# Following Edits to a Nanobody Against a J Domain-Containing Protein

The target is a J domain-containing protein from an Armatimonadota bacterium; the sequence shown may be only one domain of it. Residues are numbered sequentially along each chain.

Target: MSTARRAYNLLRAYINREWERLESVFRADAERELEESLSPTAVPAPPQTSDQSERTDVETSEQERRLQEAYRVLGLNRDASLTDLKRAYRRLSERSRPTNFPDGSEERKRAARIHLKVQEAYDTLLPVLDARMRRFKSLDLD

Starting nanobody: DVQLQASGGGSVQAGGSLRLSCVASQNIDDEYSIGWYRQVPGSQRERVALIYAGIIIYAGSVEGRFTISRDNAKNSIYLQMNNLKPEDSAVYYCRAYDDNIYWGQGTQVTVSS

Predicted complex (target, then binder):
């Protein structure tokens, strides 16, 4: 009982710290979701249709914003390796699993939101860092 | 290793309904996040609906029209799509995630005005 309670208290503290660290990310999501619900026909999903070639700079800025957010979520800098990515993902995903927390608890809800952001960040960065590593290997002259 | 089989796509007039199904090769419990993504050519896949540990999240553009549900006895998830709009036309994919990403085959949804 007390060992399980101590382990839970450590995970709860971790989740609450991560929730605070990522508050700006969650706030940006809420603002975007509100904007989408107020103008559902003006922002069809997906908004990056092929007929929007004049929005290349906007789409490039949106991709850069997505990359920046992904690095922030995983706590990585821009020169992180593929190994750094996988290590950060493993650590964050293991600690943020909602099943670590009781059904209906606020910590479970927060953990689920954090874990989903961690998954999304990993999905965003994995192909980028994998492609970068492959280019590095192809340039190995020895 | 989880295999996912998506089905239920097709063509429908605007205002119509479709139900997508996704069957997993093994039990999908609360350790998985599972849901639906969609993609039009030339765009990135976007999350439509997700279930994770009792938490359900919808894209703002589909909230109120789409309903995701799960039947654990059949290892299945469903997407009920009501009041369909031409903007909902896309290839729909189911996805499961537990540390690895598992994608189903896409199923085409076409909504004509």
């Amino acid at each position: 009982m007390s060992t399980a309670r101590r382990a839970y208290n450590l995970l709860r503290a971790y989740i609450n710290r991560e929730w605070e660290r990522l508050e700006s990310v969650f706030r940006a999501d809420a603002e975007r979701e509100l904007e989408e619900s107020l103008s559902p026909t003006a922002v069809p999903a997906p908004p990056q249709t092929s007929d929007q070639s004049e929005r290349t700079d906007v789409e490039t800025s949106e991709q850069e914003r997505r990359l920046q957010e992904a690095y922030r979520v995983l706590g990585l800098n821009r020169d992180a390796s593929l190994t750094d990515l996988k290590r950060a993902y493993r650590r964050l995903s293991e600690r943020s699993r909602p099943t670590n927390f009781p059904d209906g608890s606020e910590e479970r809800k927060r953990a689920a939101r954090i874990h989903l952001k961690v998954q999304e960040a990993y999905d965003t960065l994995l192909p980028v860092l994998d492609a970068r590593m492959r280019r590095f290997k192809s340039l190995d002259l020895d | 290793d989880v295999q996912l089989q998506a089905s239920g796509g097709g063509s429908v007039q605007a205002g119509g309904s479709l139900r997508l199904s996704c069957v997993a090769s093994q039990n999908i419990d609360d350790e998985y996040s599972i849901g639906w993504y969609r993609q039009v050519p030339g765009s990135q896949r976007e999350r439509v609906a997700l279930i994770y540990a009792g938490i359900i999240i919808y894209a703002g553009s589909v909230e109120g029209r789409f309903t995701i549900s799960r039947d654990n006895a059949k290892n299945s998830i469903y997407l009920q799509m009501n009041n369909l709009k031409p903007e909902d036309s896309a290839v729909y994919y189911c996805r499961a995630y537990d540390d690895n990403i598992y994608w189903g085959q896409g199923t085409q949804v076409t909504v004509s005005s």

Every structure and every effect described here was computed, the effects being read from how a structure prediction model judged each interface; nothing was measured in a laboratory.

## D30Y

The first current lead was the starting nanobody itself. Its Asp30, in CDR1, formed a salt bridge with the target's Arg108. The edit D30Y replaced this small, negatively charged side chain with a large, aromatic, uncharged one.

According to the structural model, D30Y decreased binding to the target, so the starting nanobody remained the current lead. The model gave no reliable placement for Tyr30, so its new contacts cannot be described. A likely reason is the lost negative charge: tyrosine cannot form a salt bridge with Arg108.

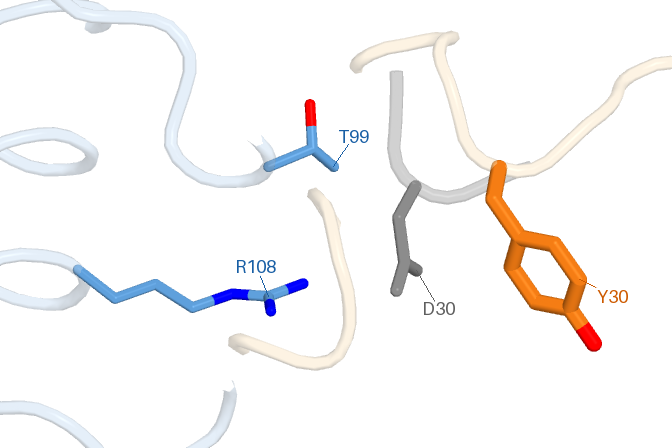
Close-up of D30Y, with the old side chain in gray, the new one in orange, and target residues Thr99 and Arg108 in blue. In every panel, a dashed line is a polar contact in that particular model; the text follows the consensus of the predictions, so the two can differ.

## Y97I

Tyr97 sits in CDR3. In the current lead it hydrogen-bonded to the target's Tyr89 and packed against Tyr89 and Gln119. The edit Y97I offered a smaller, greasy side chain with no ring and no hydroxyl.

With Y97I in place, the interaction was predicted to be essentially undisturbed. With no gain to carry forward, the current lead stayed as it was. Ile97 kept its packing on Gln119 but lost both the hydrogen bond and the packing on Tyr89. The binder also shifted in its pose: the backbone of binder Asp98 now hydrogen-bonded to Tyr89, and binder Ile101 packed against the target's Tyr122. These new contacts may have made up for the lost ones.

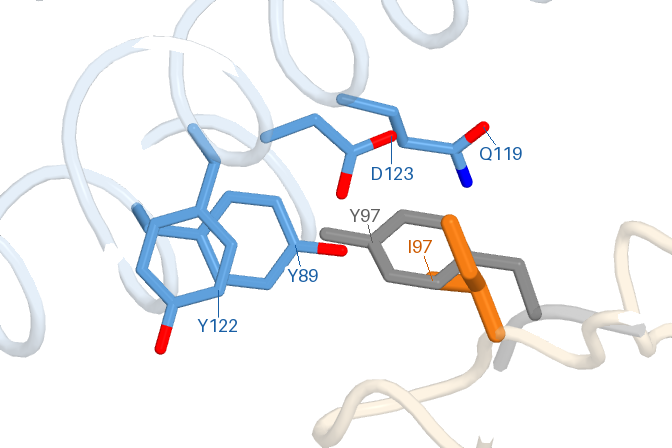
Close-up of Y97I, with target residues Tyr89, Gln119, Tyr122 and Asp123.

## E31D

Glu31, in CDR1, made only marginal contact with the target's Arg97 and Thr99. The edit E31D kept the negative charge but shortened the side chain.

If the binder took on E31D, its engagement with the target would likely be enhanced, and this candidate became the current lead. After a shift in pose, Asp31 packed against Thr99 and hydrogen-bonded to both its side chain and its backbone. The shorter acid may simply have fitted better beside this small, polar residue.

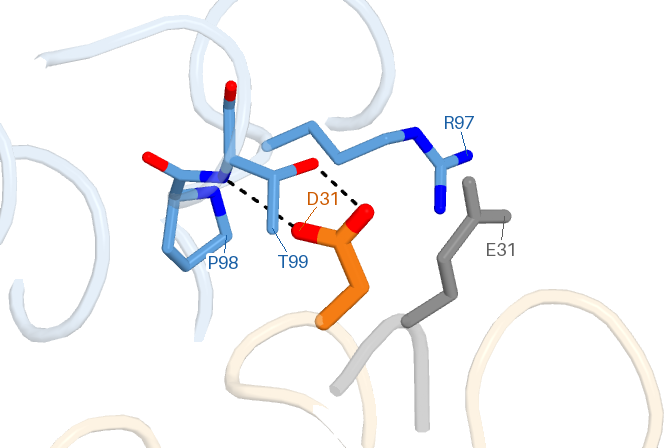
Close-up of E31D, with target residues Arg97, Pro98 and Thr99.

## D29M, D30H and D31S

This candidate changed three neighboring CDR1 residues at once, removing three negative charges. Asp29 had no steady contact with the target. Asp30 formed the salt bridge with Arg108, though it also lay near the target's Asp103, which carries the same charge. Asp31 held Thr99 through packing and hydrogen bonds.

If these three edits were made together, binding would probably be severely compromised. The current lead was therefore kept. None of the new side chains had a trustworthy position in the model. Losing the acids that faced Arg108 and Thr99 is a plausible cause, but the three edits cannot be separated here.

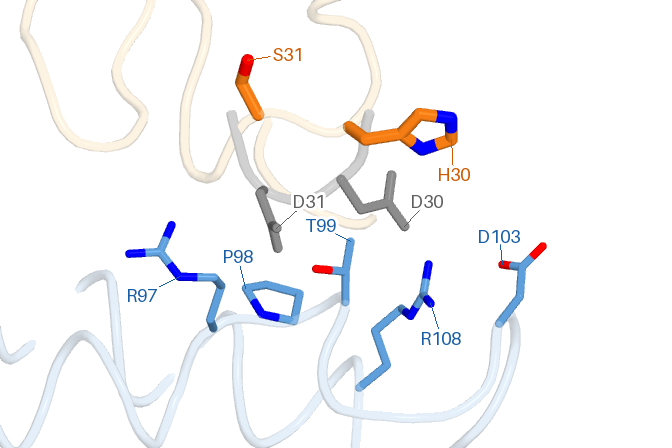
Close-up of D31S and D30H, with the variant laid onto the earlier design's pose and target residues Arg97, Pro98, Thr99, Asp103 and Arg108.

## Y52L, Y97R and D99Y

The next candidate combined one CDR2 edit with two in CDR3. Tyr52 packed against the target's Pro98, Ala112, His115 and Leu116, and hydrogen-bonded to His115. Tyr97 hydrogen-bonded to the target's Tyr89 and packed on Gln119. Asp99 formed a salt bridge with the target's Arg97. The edits put a greasy leucine at 52, a positively charged arginine at 97 and an aromatic tyrosine at 99.

Versus the current lead, the triple variant was probably much the stronger binder, and it took over as the current lead. Leu52 kept all of Tyr52's packing but not its hydrogen bond. Binder Arg97 retained the contacts with Tyr89 and Gln119 and added a salt bridge with the target's Asp123. Tyr99 gave up the salt bridge, but packed on Tyr89 and Arg90, while its backbone hydrogen-bonded to Tyr89. Binder Ser33 also gained a hydrogen bond to Gln119. The new charge pairing at Asp123 may have helped, but the gain belongs to the set, not to any one edit.

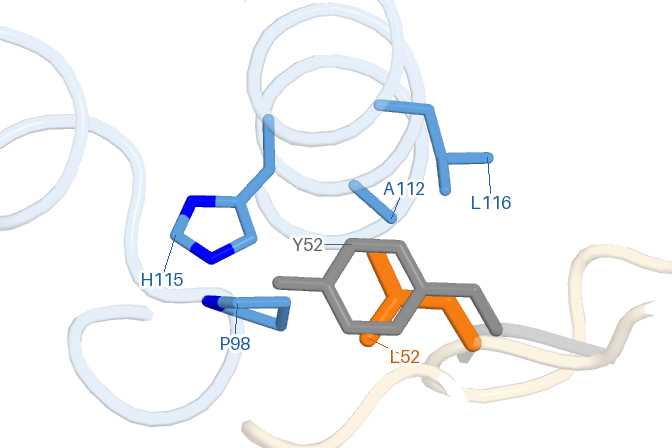
Close-up of Y52L, with target residues Pro98, Ala112, His115 and Leu116.

## L52R

Leu52 now packed against the target's Pro98, Ala112, His115 and Leu116. The edit L52R replaced it with a longer, positively charged side chain.

According to the structural model, L52R sharply decreased binding to the target, and the current lead kept leucine. Arg52 still packed on Ala112, His115 and Leu116, and even hydrogen-bonded to His115, but it lost Pro98. Elsewhere, Ser33 lost its hydrogen bond to Gln119. A charged group is probably a poor match for a surface made largely of proline, alanine and leucine.

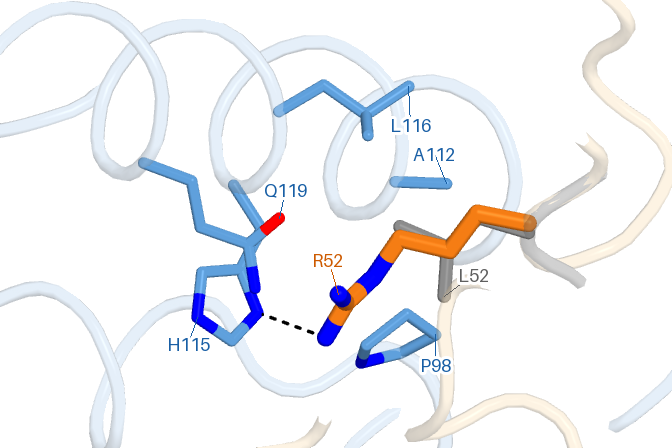
Close-up of L52R, with target residues Pro98, Ala112, His115, Leu116 and Gln119.

## D31P, L50K and Y99N

This candidate touched all three CDRs. Asp31 packed on the target's Arg97 and Thr99, formed a salt bridge with Arg97, and hydrogen-bonded to the side chain and backbone of Thr99. Leu50 packed on Leu116. Tyr99 packed on Tyr89 and Arg90, with a backbone hydrogen bond to Tyr89. The edits brought in a rigid proline, a charged lysine and a small, polar asparagine.

With all three edits made, the interaction was predicted to be badly undermined, and the current lead did not change. The pose shifted. Pro31 kept only a faint contact with Arg97, and Asn99 only faint ones with Tyr89 and Arg97. Lys50 still packed on Leu116, and binder Ile57 joined it there. Asp30 moved away from the like-charged Asp103. The lost contacts at 31 and 99 offer a likely explanation, though the edits were not tested apart.

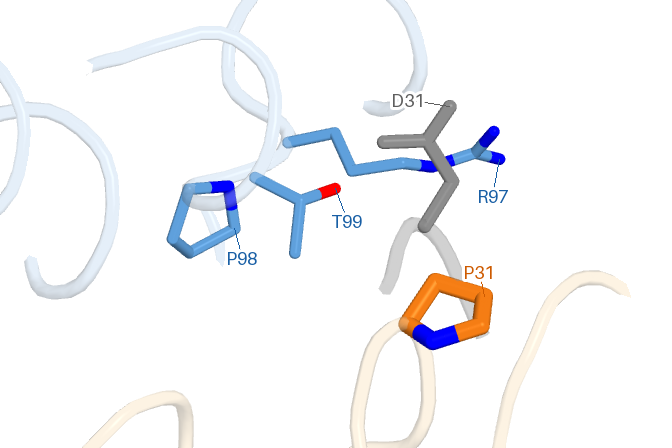
Close-up of D31P, with target residues Arg97, Pro98 and Thr99.

## S33N

Ser33, in CDR1, hydrogen-bonded to the target's Gln119. The edit S33N introduced a somewhat larger side chain that was still polar and uncharged.

If the binder took on S33N, its engagement with the target would likely be improved, and the edit was carried forward into a new current lead. Asn33 kept the hydrogen bond to Gln119, and binder Ile55 gained packing on Ala112. Yet Leu50 lost its contact with Leu116, and Leu52 lost Pro98 and Ala112. The listed contacts do not account for the gain.

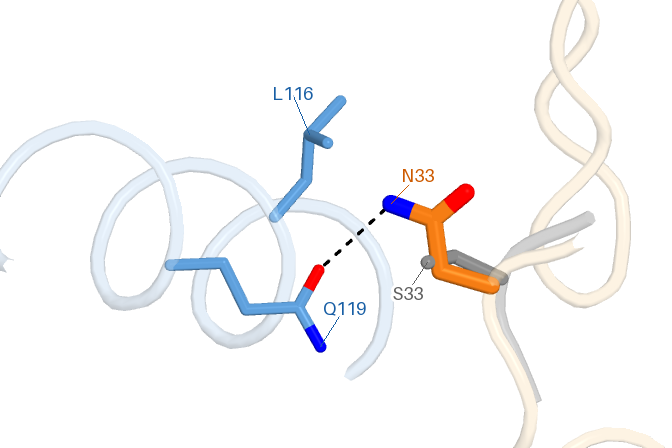
Close-up of S33N, with target residues Leu116 and Gln119.

## D98L

Asp98, in CDR3, hydrogen-bonded to the target's Tyr89 through its backbone, not its side chain. The edit D98L exchanged a charged side chain for a greasy one.

If D98L were made, binding would probably be more or less untouched, so the current lead kept aspartate. The backbone hydrogen bond disappeared, leaving Leu98 with faint contacts to the target's Tyr89, Arg97, His115 and Gln119. The acidic side chain was apparently not essential here.

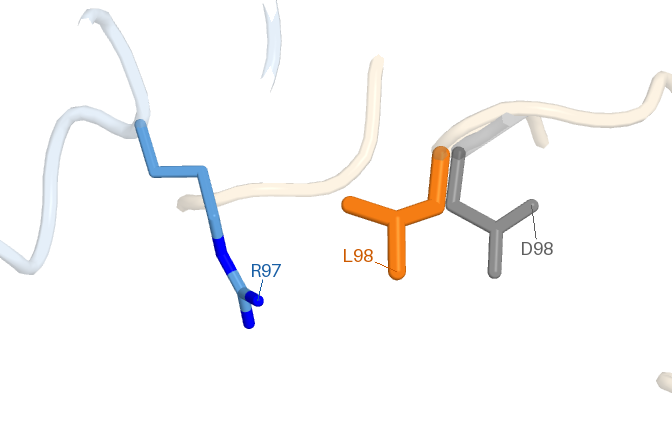
Close-up of D98L, with target residue Arg97.

## R97Q

Binder Arg97 hydrogen-bonded to the target's Tyr89, packed on Gln119 and formed a salt bridge with Asp123. The edit R97Q kept a polar side chain but removed its positive charge.

Versus the current lead, the R97Q variant was probably a far weaker binder, and arginine stayed. The model could not place Gln97 with confidence. Glutamine cannot form a salt bridge with Asp123, which may be much of the problem.

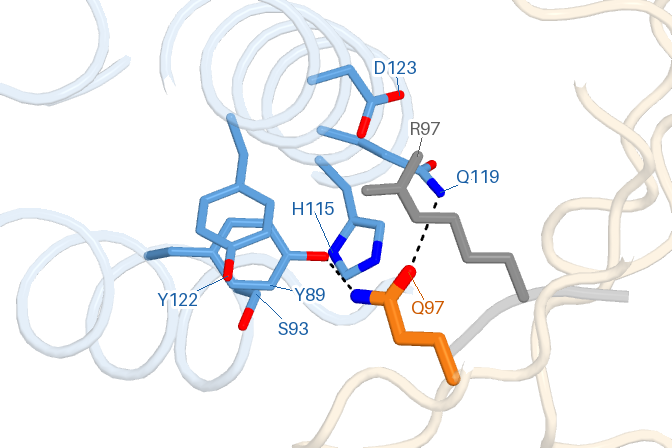
Close-up of R97Q, with target residues Tyr89, Ser93, His115, Gln119, Tyr122 and Asp123.

## L52D

In the current lead, Leu52 packed on the target's His115 and Leu116. The edit L52D put a short, negatively charged side chain there.

According to the structural model, L52D greatly decreased binding to the target, and the current lead was retained. No dependable pose emerged for Asp52. As with arginine at this position, a charge probably sat poorly against a mostly nonpolar surface.

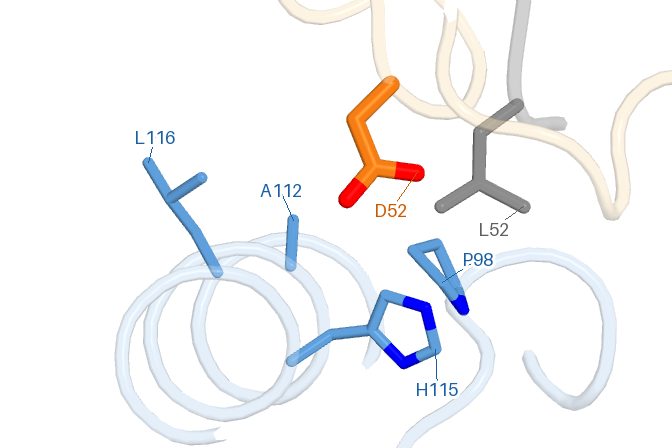
Close-up of L52D, with target residues Pro98, Ala112, His115 and Leu116.

## D29N, I34L and N100D

These three edits were modest in size. Asp29 only grazed the target's Thr99, while Ile34 and Asn100 had no steady contact with the target. D29N removed a charge, N100D added one, and I34L swapped one greasy side chain for another.

With the three edits combined, the interaction was predicted to be about as strong as before, and the current lead stood. Contacts at all three positions were unchanged. That fits residues that contributed little directly, although small opposing effects could be hidden.

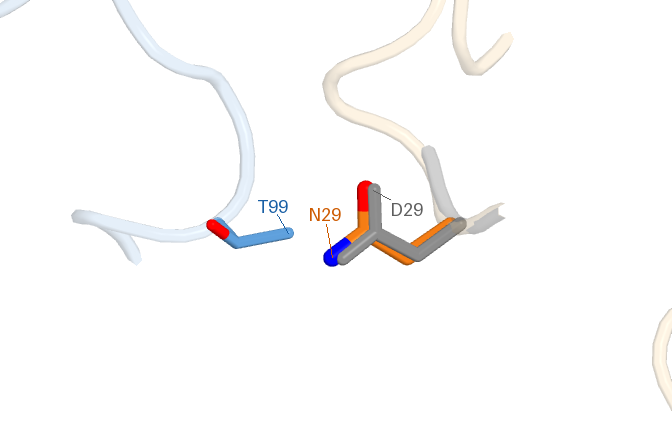
Close-up of D29N, with target residue Thr99.

## D31W

Asp31 still packed on the target's Arg97 and Thr99, paired with Arg97 in a salt bridge, and hydrogen-bonded to Thr99's side chain and backbone. The edit D31W replaced it with a bulky, uncharged aromatic.

If the binder took on D31W, its engagement with the target would likely be severely impaired, so aspartate remained in the current lead. The pose shifted, and Trp31 had no steady contact with the target. Asp30 lost its salt bridge with Arg108 and its proximity to Asp103, and Ile55 lost its packing on Arg113. New packing by Tyr32 on Arg97 and His115, and by Leu52 on Ala112, evidently did not compensate. Tryptophan's bulk and lack of charge probably both counted against it.

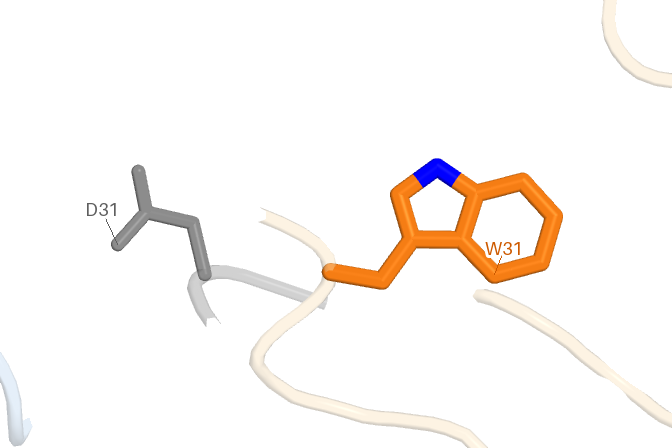
Close-up of D31W, with the old binder laid onto the new pose and no target residue close enough to be drawn.

## I34L, D98L and Y99F

This candidate mixed one CDR1 edit with two in CDR3. Ile34 had no steady target contact, Asp98 made its backbone hydrogen bond to Tyr89, and Tyr99 packed on Arg90. Y99F kept the aromatic ring but removed its hydroxyl.

If these edits were made together, binding would probably be much the same, and the current lead was left alone. The backbone of Leu98 hydrogen-bonded to Gln119 instead, while that of Phe99 bonded to Tyr89. Phe99 packed on the target's Arg90, Ser93 and Glu94. The retained ring may explain why losing the hydroxyl was tolerated.

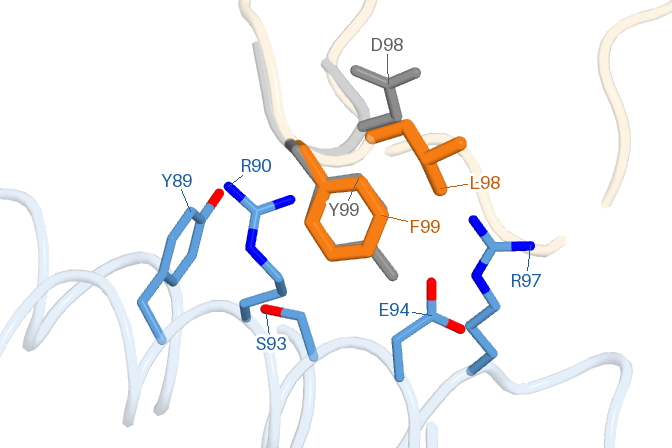
Close-up of Y99F and D98L, with target residues Tyr89, Arg90, Ser93, Glu94 and Arg97.

## R97A

Binder Arg97 was edited again, this time to a small, uncharged alanine. At stake were the hydrogen bond to Tyr89, the packing on Gln119 and the salt bridge with Asp123.

Versus the current lead, the R97A variant was probably much the weaker binder, and it was not carried forward. Ala97 merely brushed Gln119. The pose shifted, costing Asp30 its salt bridge with Arg108 and Asp31 its hydrogen bond to Thr99's backbone. Asn33 gained packing on Gln119, Arg47 on Leu116 and Leu52 on Pro98. Alanine has neither the charge nor the length to replace arginine's contacts, a likely reason for the decline.

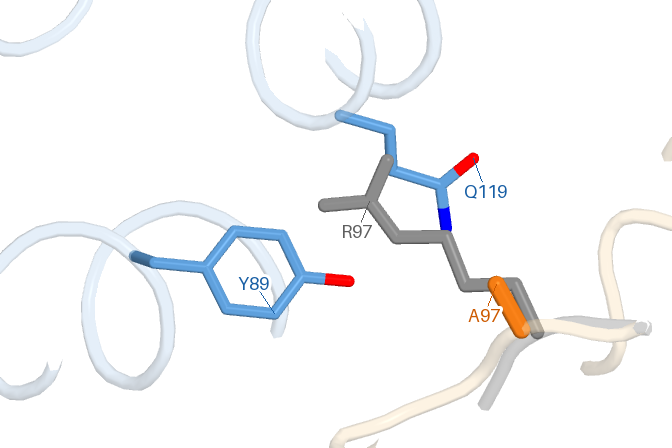
Close-up of R97A, with the old binder laid onto the new pose and target residues Tyr89 and Gln119.

## The final design

The overall best was the candidate that introduced S33N, which also carried E31D, Y52L, Y97R and D99Y. It was predicted to bind far better than the starting nanobody, with moderate confidence in its modeled interface.

Final nanobody: DVQLQASGGGSVQAGGSLRLSCVASQNIDDDYNIGWYRQVPGSQRERVALILAGIIIYAGSVEGRFTISRDNAKNSIYLQMNNLKPEDSAVYYCRARDYNIYWGQGTQVTVSS

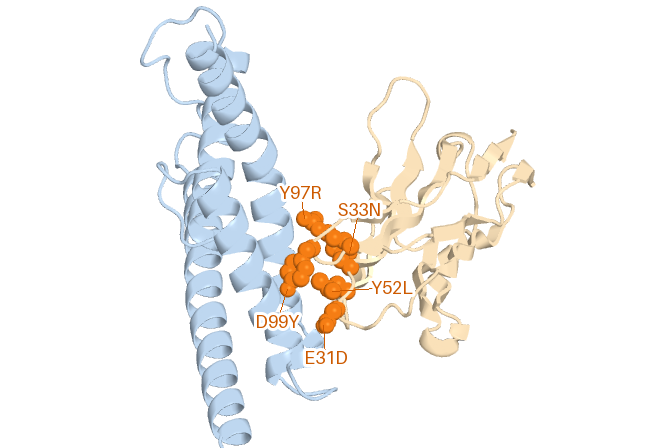
The whole final complex, with the target in pale blue, the binder in pale orange, and the side chains that differ from the start shown as orange spheres.

## What this target wants from a binder

The predictions favored a short acid at binder position 31, beside the target's Arg97 and Thr99. Glutamate was weaker there, tryptophan much weaker, and proline and serine appeared only in groups of edits that failed. Aspartate at 30, facing Arg108, was also favored: tyrosine was worse, and histidine was tried only within a losing group.

At 97, arginine suited the pocket of Tyr89, Gln119 and Asp123. Once it was in place, glutamine and alanine were both strongly disfavored. Tyrosine and isoleucine had been about equal there in the earlier lead, so the value of arginine may depend on its surroundings.

Position 52 favored an uncharged side chain that packs near His115 and Leu116; both arginine and aspartate were heavily penalized. At 33, asparagine was preferred to serine, for reasons the contacts leave open. An aromatic at 99 looked suitable, with phenylalanine tolerated in a group, while asparagine appeared only in a losing one. Position 98 accepted leucine without clear gain or loss.

Overall, the predictions favored acids facing Arg97 and Arg108, a positive charge facing Asp123, and a greasy side chain between them. They warned most clearly against charge at 52, bulk at 31 and the loss of arginine at 97.